Scientist: The target is a bacterial dinitrogenase iron-molybdenum cofactor biosynthesis domain-containing protein.

Target sequence: MKIAVPVIQGRVSPHFGRSDYFAFFDIEQGKLKAGERCNPPPHAPGVIPKWLKEQETDVVITGGIGPRALDIFAQYGIKVLTGAPNLEPEELVRQHLQGTLALEENICEH

Starting binder: SEEENYELAKKMVKILQEEYSFEELDKIIEKYGEAGLAMLAFKEAKKEKGIEVPKEELIEIGALVVEYYLGDSYDSAKEELKKYLNQ

Structure prediction before any mutation:
Amino acid sequence: MKIAVPVIQGRVSPHFGRSDYFAFFDIEQGKLKAGERCNPPPHAPGVIPKWLKEQETDVVITGGIGPRALDIFAQYGIKVLTGAPNLEPEELVRQHLQGTLALEENICEH
Amino acid sequence: SEEENYELAKKMVKILQEEYSFEELDKIIEKYGEAGLAMLAFKEAKKEKGIEVPKEELIEIGALVVEYYLGDSYDSAKEELKKYLNQ
Repeated sequence: MKIAVPVIQGRVSPHFGRSDYFAFFDIEQGKLKAGERCNPPPHAPGVIPKWLKEQETDVVITGGIGPRALDIFAQYGIKVLTGAPNLEPEELVRQHLQGTLALEENICEH
Repeated sequence: SEEENYELAKKMVKILQEEYSFEELDKIIEKYGEAGLAMLAFKEAKKEKGIEVPKEELIEIGALVVEYYLGDSYDSAKEELKKYLNQ
């Protein structure tokens, strides 16, 4: 399983379409195996979701994403987790793997 | 502020989605470009919620609408809107 995180200023981007780079994490049997950084291709509609599909990305974790972009990811079979807290990408992934990651859309108690 | 403008753009996109399907919006973008999407969002926001964007902010907020809706199109949308509004 491969998880991608858009990163800006060392932390998860609040806007999927704005990032300095994408951090990729390879997950095997629920464990973080490797992480790397890739610069995204030039920005244009649909280019980044296609690029992430070509990277064999299974999950994207982001602070925010718009509705058409989200739909395009769904068409590629890429799961998107939105509302991620403003954390460094590796910590975000570790919390996700541990089942402790609180996403805004999953917070009911306020 | 930039944050306030982005939150307004998100609200305008939510209004747009209540009125149009993805397929309908795809056709608008195909025929009228990213500028057309932004202009439709302005029209629907005013119609549905009485939201008016000042003329001096149309390019900025319109570009944020396109960026939020489609992902990473901010600079190209900004240039399209400049051409559209300066004619």

Colleague: Every structure and binding outcome here is predicted rather than measured.

Scientist: The first mutant combines V65I and S73D. The binder's Val65, in helix 4, makes no lasting target contact, while its loop residue Ser73 rests against the target's Pro45. Can this mutant out-bind the starting design?

Colleague: Yes, by a large predicted margin, so it becomes the parent sequence. The binder's Ile65 still makes no steady contact, and Asp73 only grazes the target's Gly17, His43 and Ile48. Elsewhere on the binder, Ile29 replaces Leu70 against target Pro45, Glu34 hydrogen-bonds to target His43, and Tyr74 forms a backbone hydrogen bond with target Gly17. The gain may come from this resettling, but neither change can be credited alone.

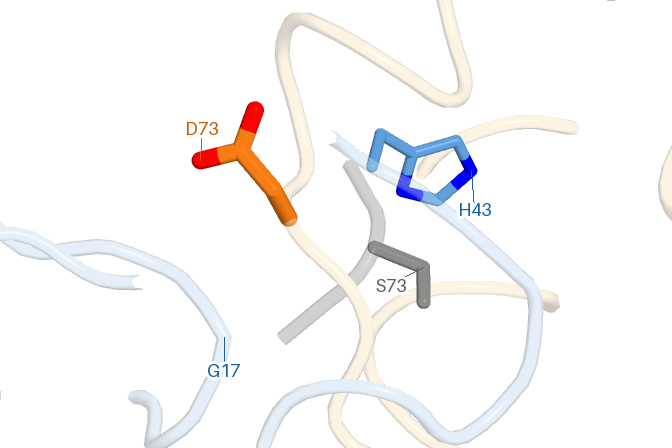
S73D near target Gly17 and His43, with the old binder laid onto the new pose, the old side chain gray, the new one orange and target residues blue. These views use one predicted model apiece and draw its polar contacts as dashes; some don't hold up in repeat predictions, and the text doesn't count them.

Scientist: Next come I29T and L70I. The binder's Ile29, in helix 2, touches target Pro45, and Leu70, in helix 4, touches target Arg68. Are they tolerated without loss of affinity?

Colleague: No, predicted affinity drops. Ile70 keeps the target's Arg68 and adds its Ile72, but Thr29 loses Pro45. A smaller, more polar residue probably covers the proline ring poorly, though either change could be responsible.

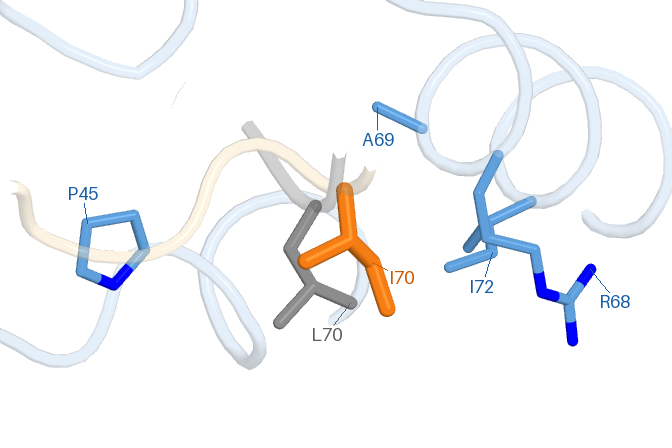
L70I with target Pro45, Arg68, Ala69 and Ile72.

Scientist: The binder's Phe22, in helix 2, lies against target Pro67, Arg68 and Asp71, and its Asp73 makes only those glancing contacts. Should I prioritize F22S with D73A?

Colleague: No, predicted binding falls sharply, and the mutant has no reliable placement on the target. Losing the broad aromatic surface is a plausible cause, but so is losing the loop's aspartate.

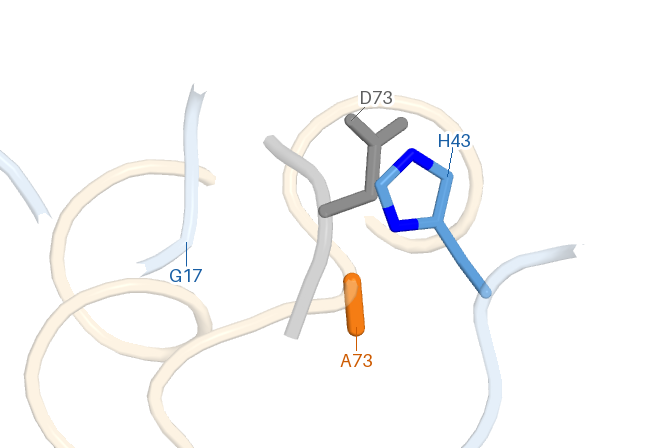
D73A with target Gly17 and His43.

Scientist: The binder's Leu58, in helix 4, has no regular contact with the target. Tell me plainly whether L58A helps or harms.

Colleague: It harms modelled binding badly. Ala58 doesn't engage the target either, so the contacts offer no explanation. Leucine may support the binder's own helical packing.

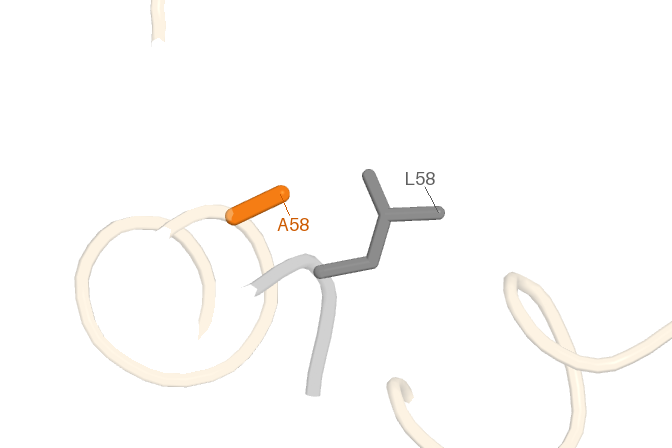
L58A, with no target residue close enough to draw.

Scientist: Met12, in the binder's first helix, also lacks a steady target contact. Can M12Y beat the parent sequence?

Colleague: No, they roughly tie in the prediction, and Met12 stays. The tyrosine finds no lasting partner on the target.

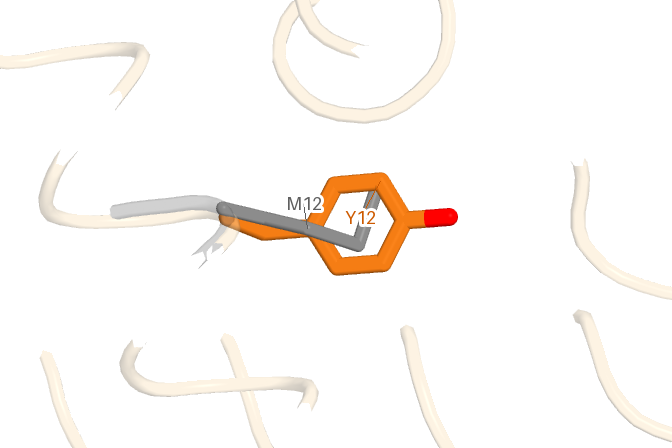
M12Y, with no target residue within drawing range.

Scientist: F22E alone puts a charge where the binder's ring meets target Pro67, Arg68 and Asp71. Does affinity hold up?

Colleague: No, it's predicted to decline. Glu22 forms a salt bridge with Arg68, but leaves Pro67 and sits near the like-charged Asp71. The binder's Val13, Tyr68 and Leu70 lose packing against target Pro67, Ile65 and Arg68, respectively. Its Glu34 gains packing with target His43, and its Glu67 a hydrogen bond to target Gly17's backbone. These gains apparently can't repay the lost nonpolar cover and the repulsion.

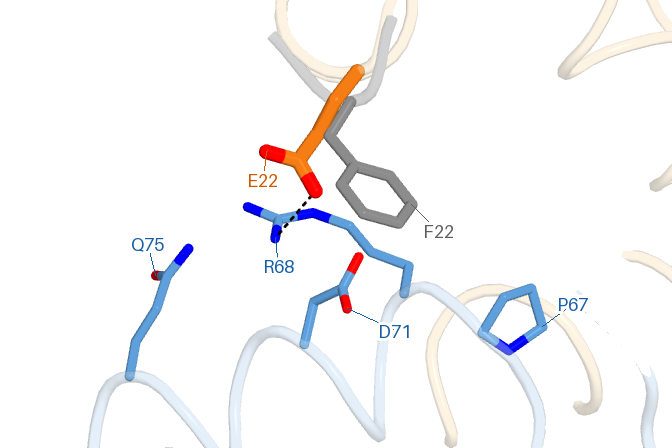
F22E with target Pro67, Arg68, Asp71 and Gln75.

Scientist: The binder's Tyr6, in helix 1, leans on target His15 and hydrogen-bonds to it. Is Y6E worth prioritizing?

Colleague: No, expected binding is far weaker. Glu6 gives up His15 and merely brushes the target's Arg18. The binder's Asp72 and Tyr74 also lose their hydrogen bonds to the target backbone at Gly46 and Gly17. I infer that the ring against histidine helps seat the wider interface.

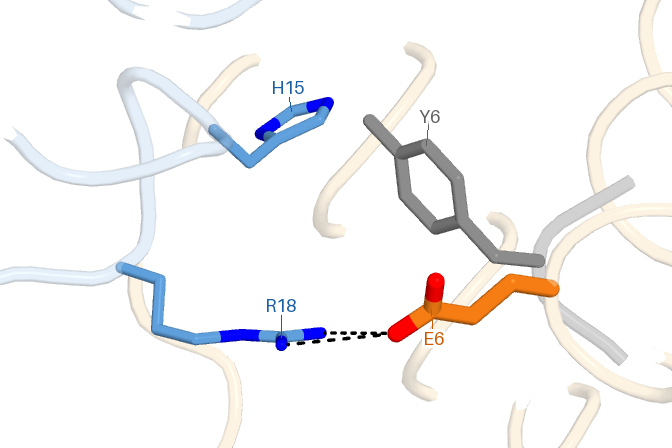
Y6E with target His15 and Arg18.

Scientist: The binder's Tyr68, in helix 4, covers target Ile65, Gly66 and Pro67, with a backbone hydrogen bond to Gly66. Does Y68F help or harm?

Colleague: It does major harm in the prediction. Phe68 keeps the backbone bond and the contacts with Gly66 and Pro67, but loses target Ile65. The hydrogen bonds from binder Asp72 and Tyr74 to target Gly46 and Gly17 disappear here too. Only a hydroxyl is removed, so it may help position the ring, though the contacts don't reveal how.

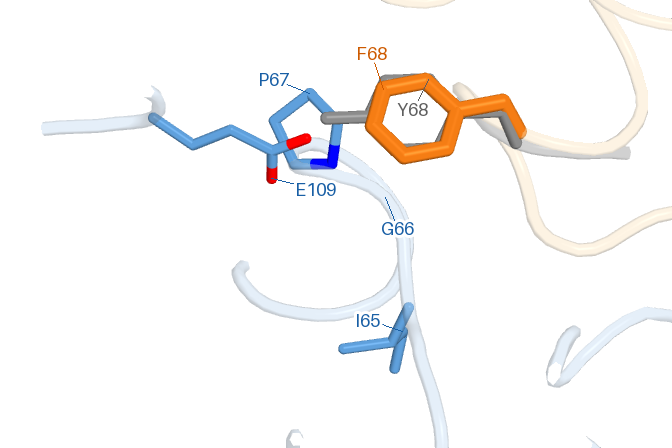
Y68F with target Ile65, Gly66, Pro67 and Glu109.

Scientist: Now Y69N with S76V. The binder's Tyr69, in helix 4, presses against target Pro67 and Arg68 and makes backbone hydrogen bonds with Arg68 and Ala69. Its Ser76, in helix 5, touches target His43. Can this mutant out-bind the parent sequence?

Colleague: No, it's predicted to fall far short, with no dependable bound arrangement. Asparagine lacks tyrosine's broad surface, and valine could crowd the histidine, but I can't separate their effects.

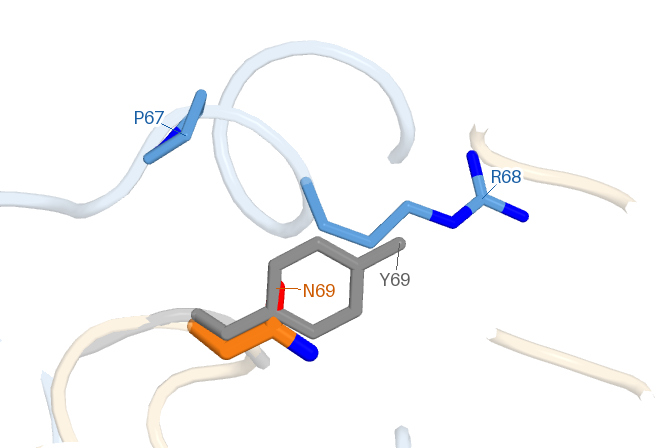
Y69N with target Pro67 and Arg68.

Scientist: Is Y68Q tolerated, replacing the binder's ring over target Ile65, Gly66 and Pro67 with a polar amide?

Colleague: No, modelled affinity drops steeply, and the binder's position becomes uncertain. Since phenylalanine also does poorly, this site seems to need both tyrosine's ring and its hydroxyl.

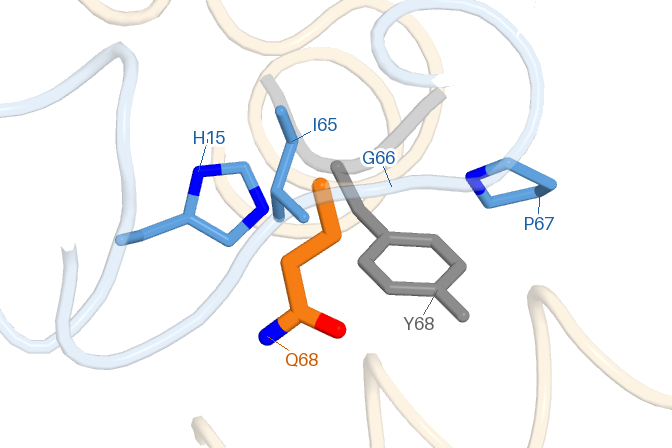
Y68Q with target His15, Ile65, Gly66 and Pro67.

Scientist: Consider F22L with E34R. The binder's Phe22 spans target Pro67, Arg68 and Asp71, while its Glu34, in helix 3, hydrogen-bonds to target His43 and touches Pro45. Should I put this mutant high on my list?

Colleague: No, computed binding is much weaker. Leu22 reaches only Asp71, and Arg34 keeps Pro45 without the His43 bond. The binder's Ile29 also comes off target Pro45, and its Asp72 off His43. Leucine may lack the reach, and arginine may suit histidine less well than an acid does. Either could matter.

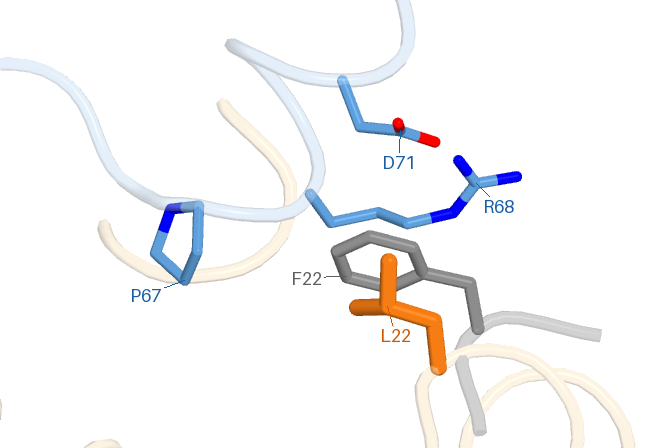
F22L with target Pro67, Arg68 and Asp71.

Scientist: Glu7, in the binder's first helix, has no persistent target contact. Plainly, does E7K help or harm?

Colleague: It helps predicted binding, and Lys7 joins the parent sequence. It makes no persistent contact either, so the interface doesn't explain the gain. Reversing a charge on this acidic helix might ease repulsion within the binder.

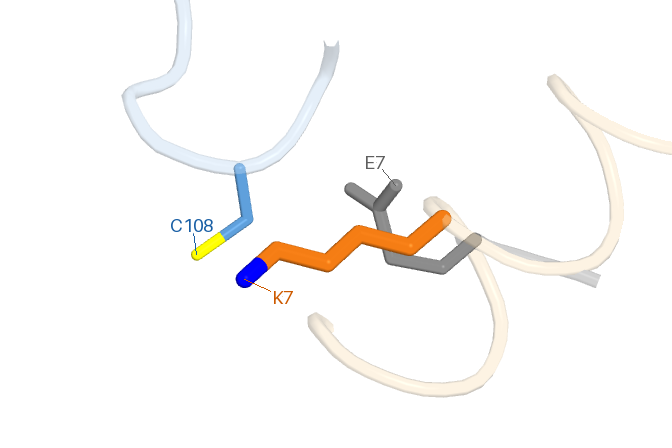
E7K with target Cys108.

Scientist: The binder's Tyr74, in helix 5, lies along target Arg18 and shares a backbone hydrogen bond with Gly17. Can Y74S outdo the new parent sequence?

Colleague: No, it trails far behind in the prediction. Ser74 loses both and just skims target His43. The binder's Asp73 gains a backbone hydrogen bond to His43, but its Ser76 leaves that residue, and its Asp72 loses the bond to target Gly46. Tyrosine probably holds this stretch where its backbone can pair with the target's.

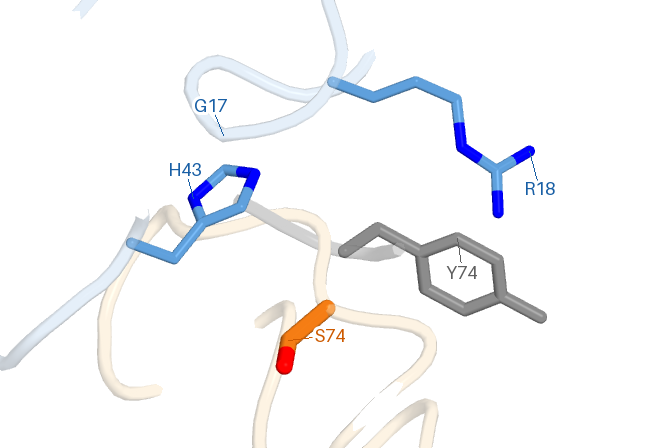
Y74S with target Gly17, Arg18 and His43.

Scientist: The binder's Asp73 only lightly meets target Gly17, His43 and Ile48. Is D73H tolerated without loss of affinity?

Colleague: No, the predicted loss is large. His73 settles against target Pro45 and hydrogen-bonds to Gly46's backbone, while binder Gly71 gains a backbone bond with target Gly17. However, the binder's Ile29 and Glu34 both leave Pro45, and Glu34 loses its bond to His43. The starting serine also touches Pro45 while those contacts are absent, so aspartate may work by shaping the loop and leaving the proline available to them.

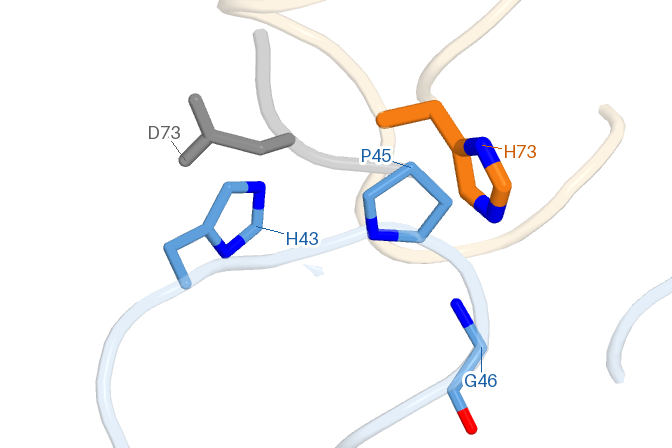
D73H with target His43, Pro45 and Gly46, the old binder laid onto the new pose.

Scientist: M12Y comes up again, now alongside Lys7, and the binder's Met12 still has no steady target contact. Should I prioritize it?

Colleague: Yes, predicted binding rises, and Tyr12 enters the parent sequence. It still forms no lasting contact. Given the earlier tie, the benefit may depend on Lys7 or reflect variation between predictions.

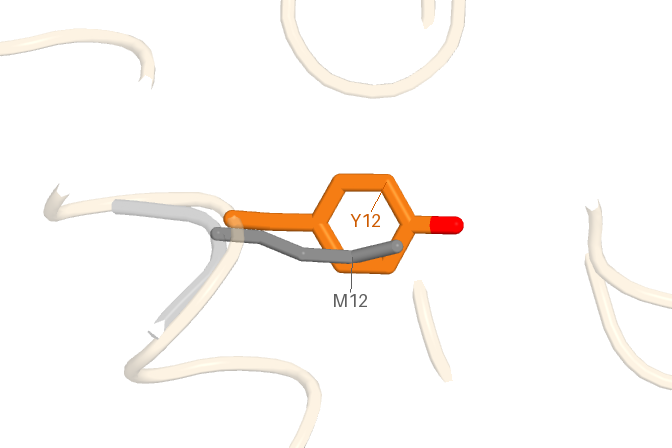
M12Y, with no target residue near enough to show.

Scientist: Take F22L with Y68F. The binder's Phe22 meets target Pro67, Arg68 and Asp71, and its Tyr68 meets target Ile65, Gly66 and Pro67. Help or harm?

Colleague: Severe harm is predicted, with no trustworthy binding pose. Y68F is already costly alone, so leucine's share is unclear. Altering both residues around Pro67 may leave too little grip there.

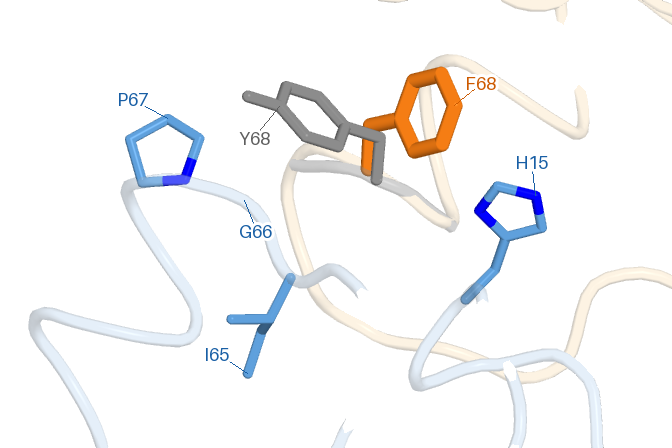
Y68F with target His15, Ile65, Gly66 and Pro67, the mutant laid onto the earlier design's pose.

Scientist: What about E34V with Y74F? The binder's Glu34 bonds to target His43 and touches Pro45, and its Tyr74 has the Gly17 backbone bond and the Arg18 contact. Can this mutant out-bind the parent sequence?

Colleague: No, its expected binding is far poorer. Val34 retains Pro45, but its side chain cannot hydrogen-bond to His43. Phe74 loses the Gly17 bond and hardly reaches Arg18. The binder's Ile29 leaves Pro45, and its Glu67 trades a bond to Gly17's backbone for a salt bridge with Arg18. Both changes remove polar groups that may steady the pose, but neither is isolated.

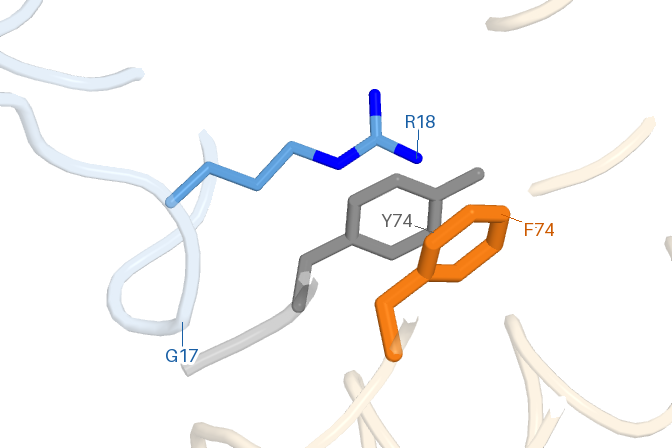
Y74F with target Gly17 and Arg18.

Scientist: Which design comes out best overall?

Colleague: The one carrying E7K, M12Y, V65I and S73D. It's predicted to bind far better than the start, with a confidently modelled interface.

Final binder: SEEENYKLAKKYVKILQEEYSFEELDKIIEKYGEAGLAMLAFKEAKKEKGIEVPKEELIEIGALIVEYYLGDDYDSAKEELKKYLNQ

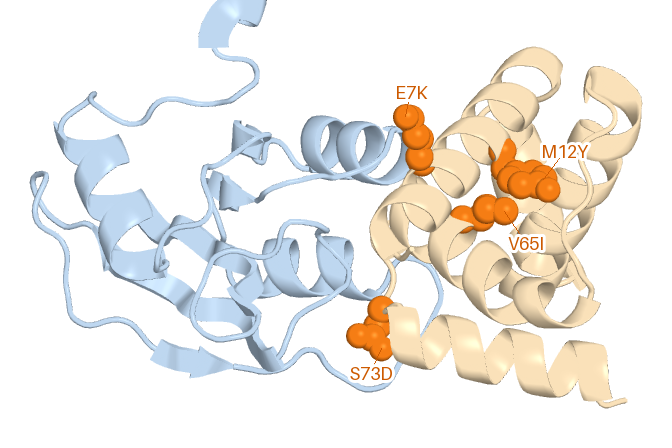
The whole final complex, with the target pale blue, the binder pale orange and side chains that differ from the start as orange spheres.

Scientist: So what does this target want from a binder?

Colleague: The predictions favor aromatic cover of the target's Ile65 to Asp71 stretch by binder Phe22, Tyr68 and Tyr69, with backbone hydrogen bonds from those tyrosines. Binder Val13 and Gln17 flank target Pro67, while Leu70 and acidic Asp26 meet target Arg68. The target's His15 to Arg18 loop favors binder tyrosines at 6 and 74, supported by Glu2, Glu3 and Glu67.

Around target His43, Pro45 and Gly46, they favor the binder's nonpolar Ile29, hydrogen-bonding Glu34 and Asp72, and small Ser76, with aspartate at 73. The evidence for Ile29, Glu34, Tyr69 and Ser76 comes only from contacts and paired changes. Away from direct contact, the favored binder keeps Leu58 and Ile65 and carries Lys7 and, less certainly, Tyr12.

The predictions argue against trading interface rings for small or charged side chains, removing the binder's Tyr68 hydroxyl, or accepting a new contact that displaces established ones.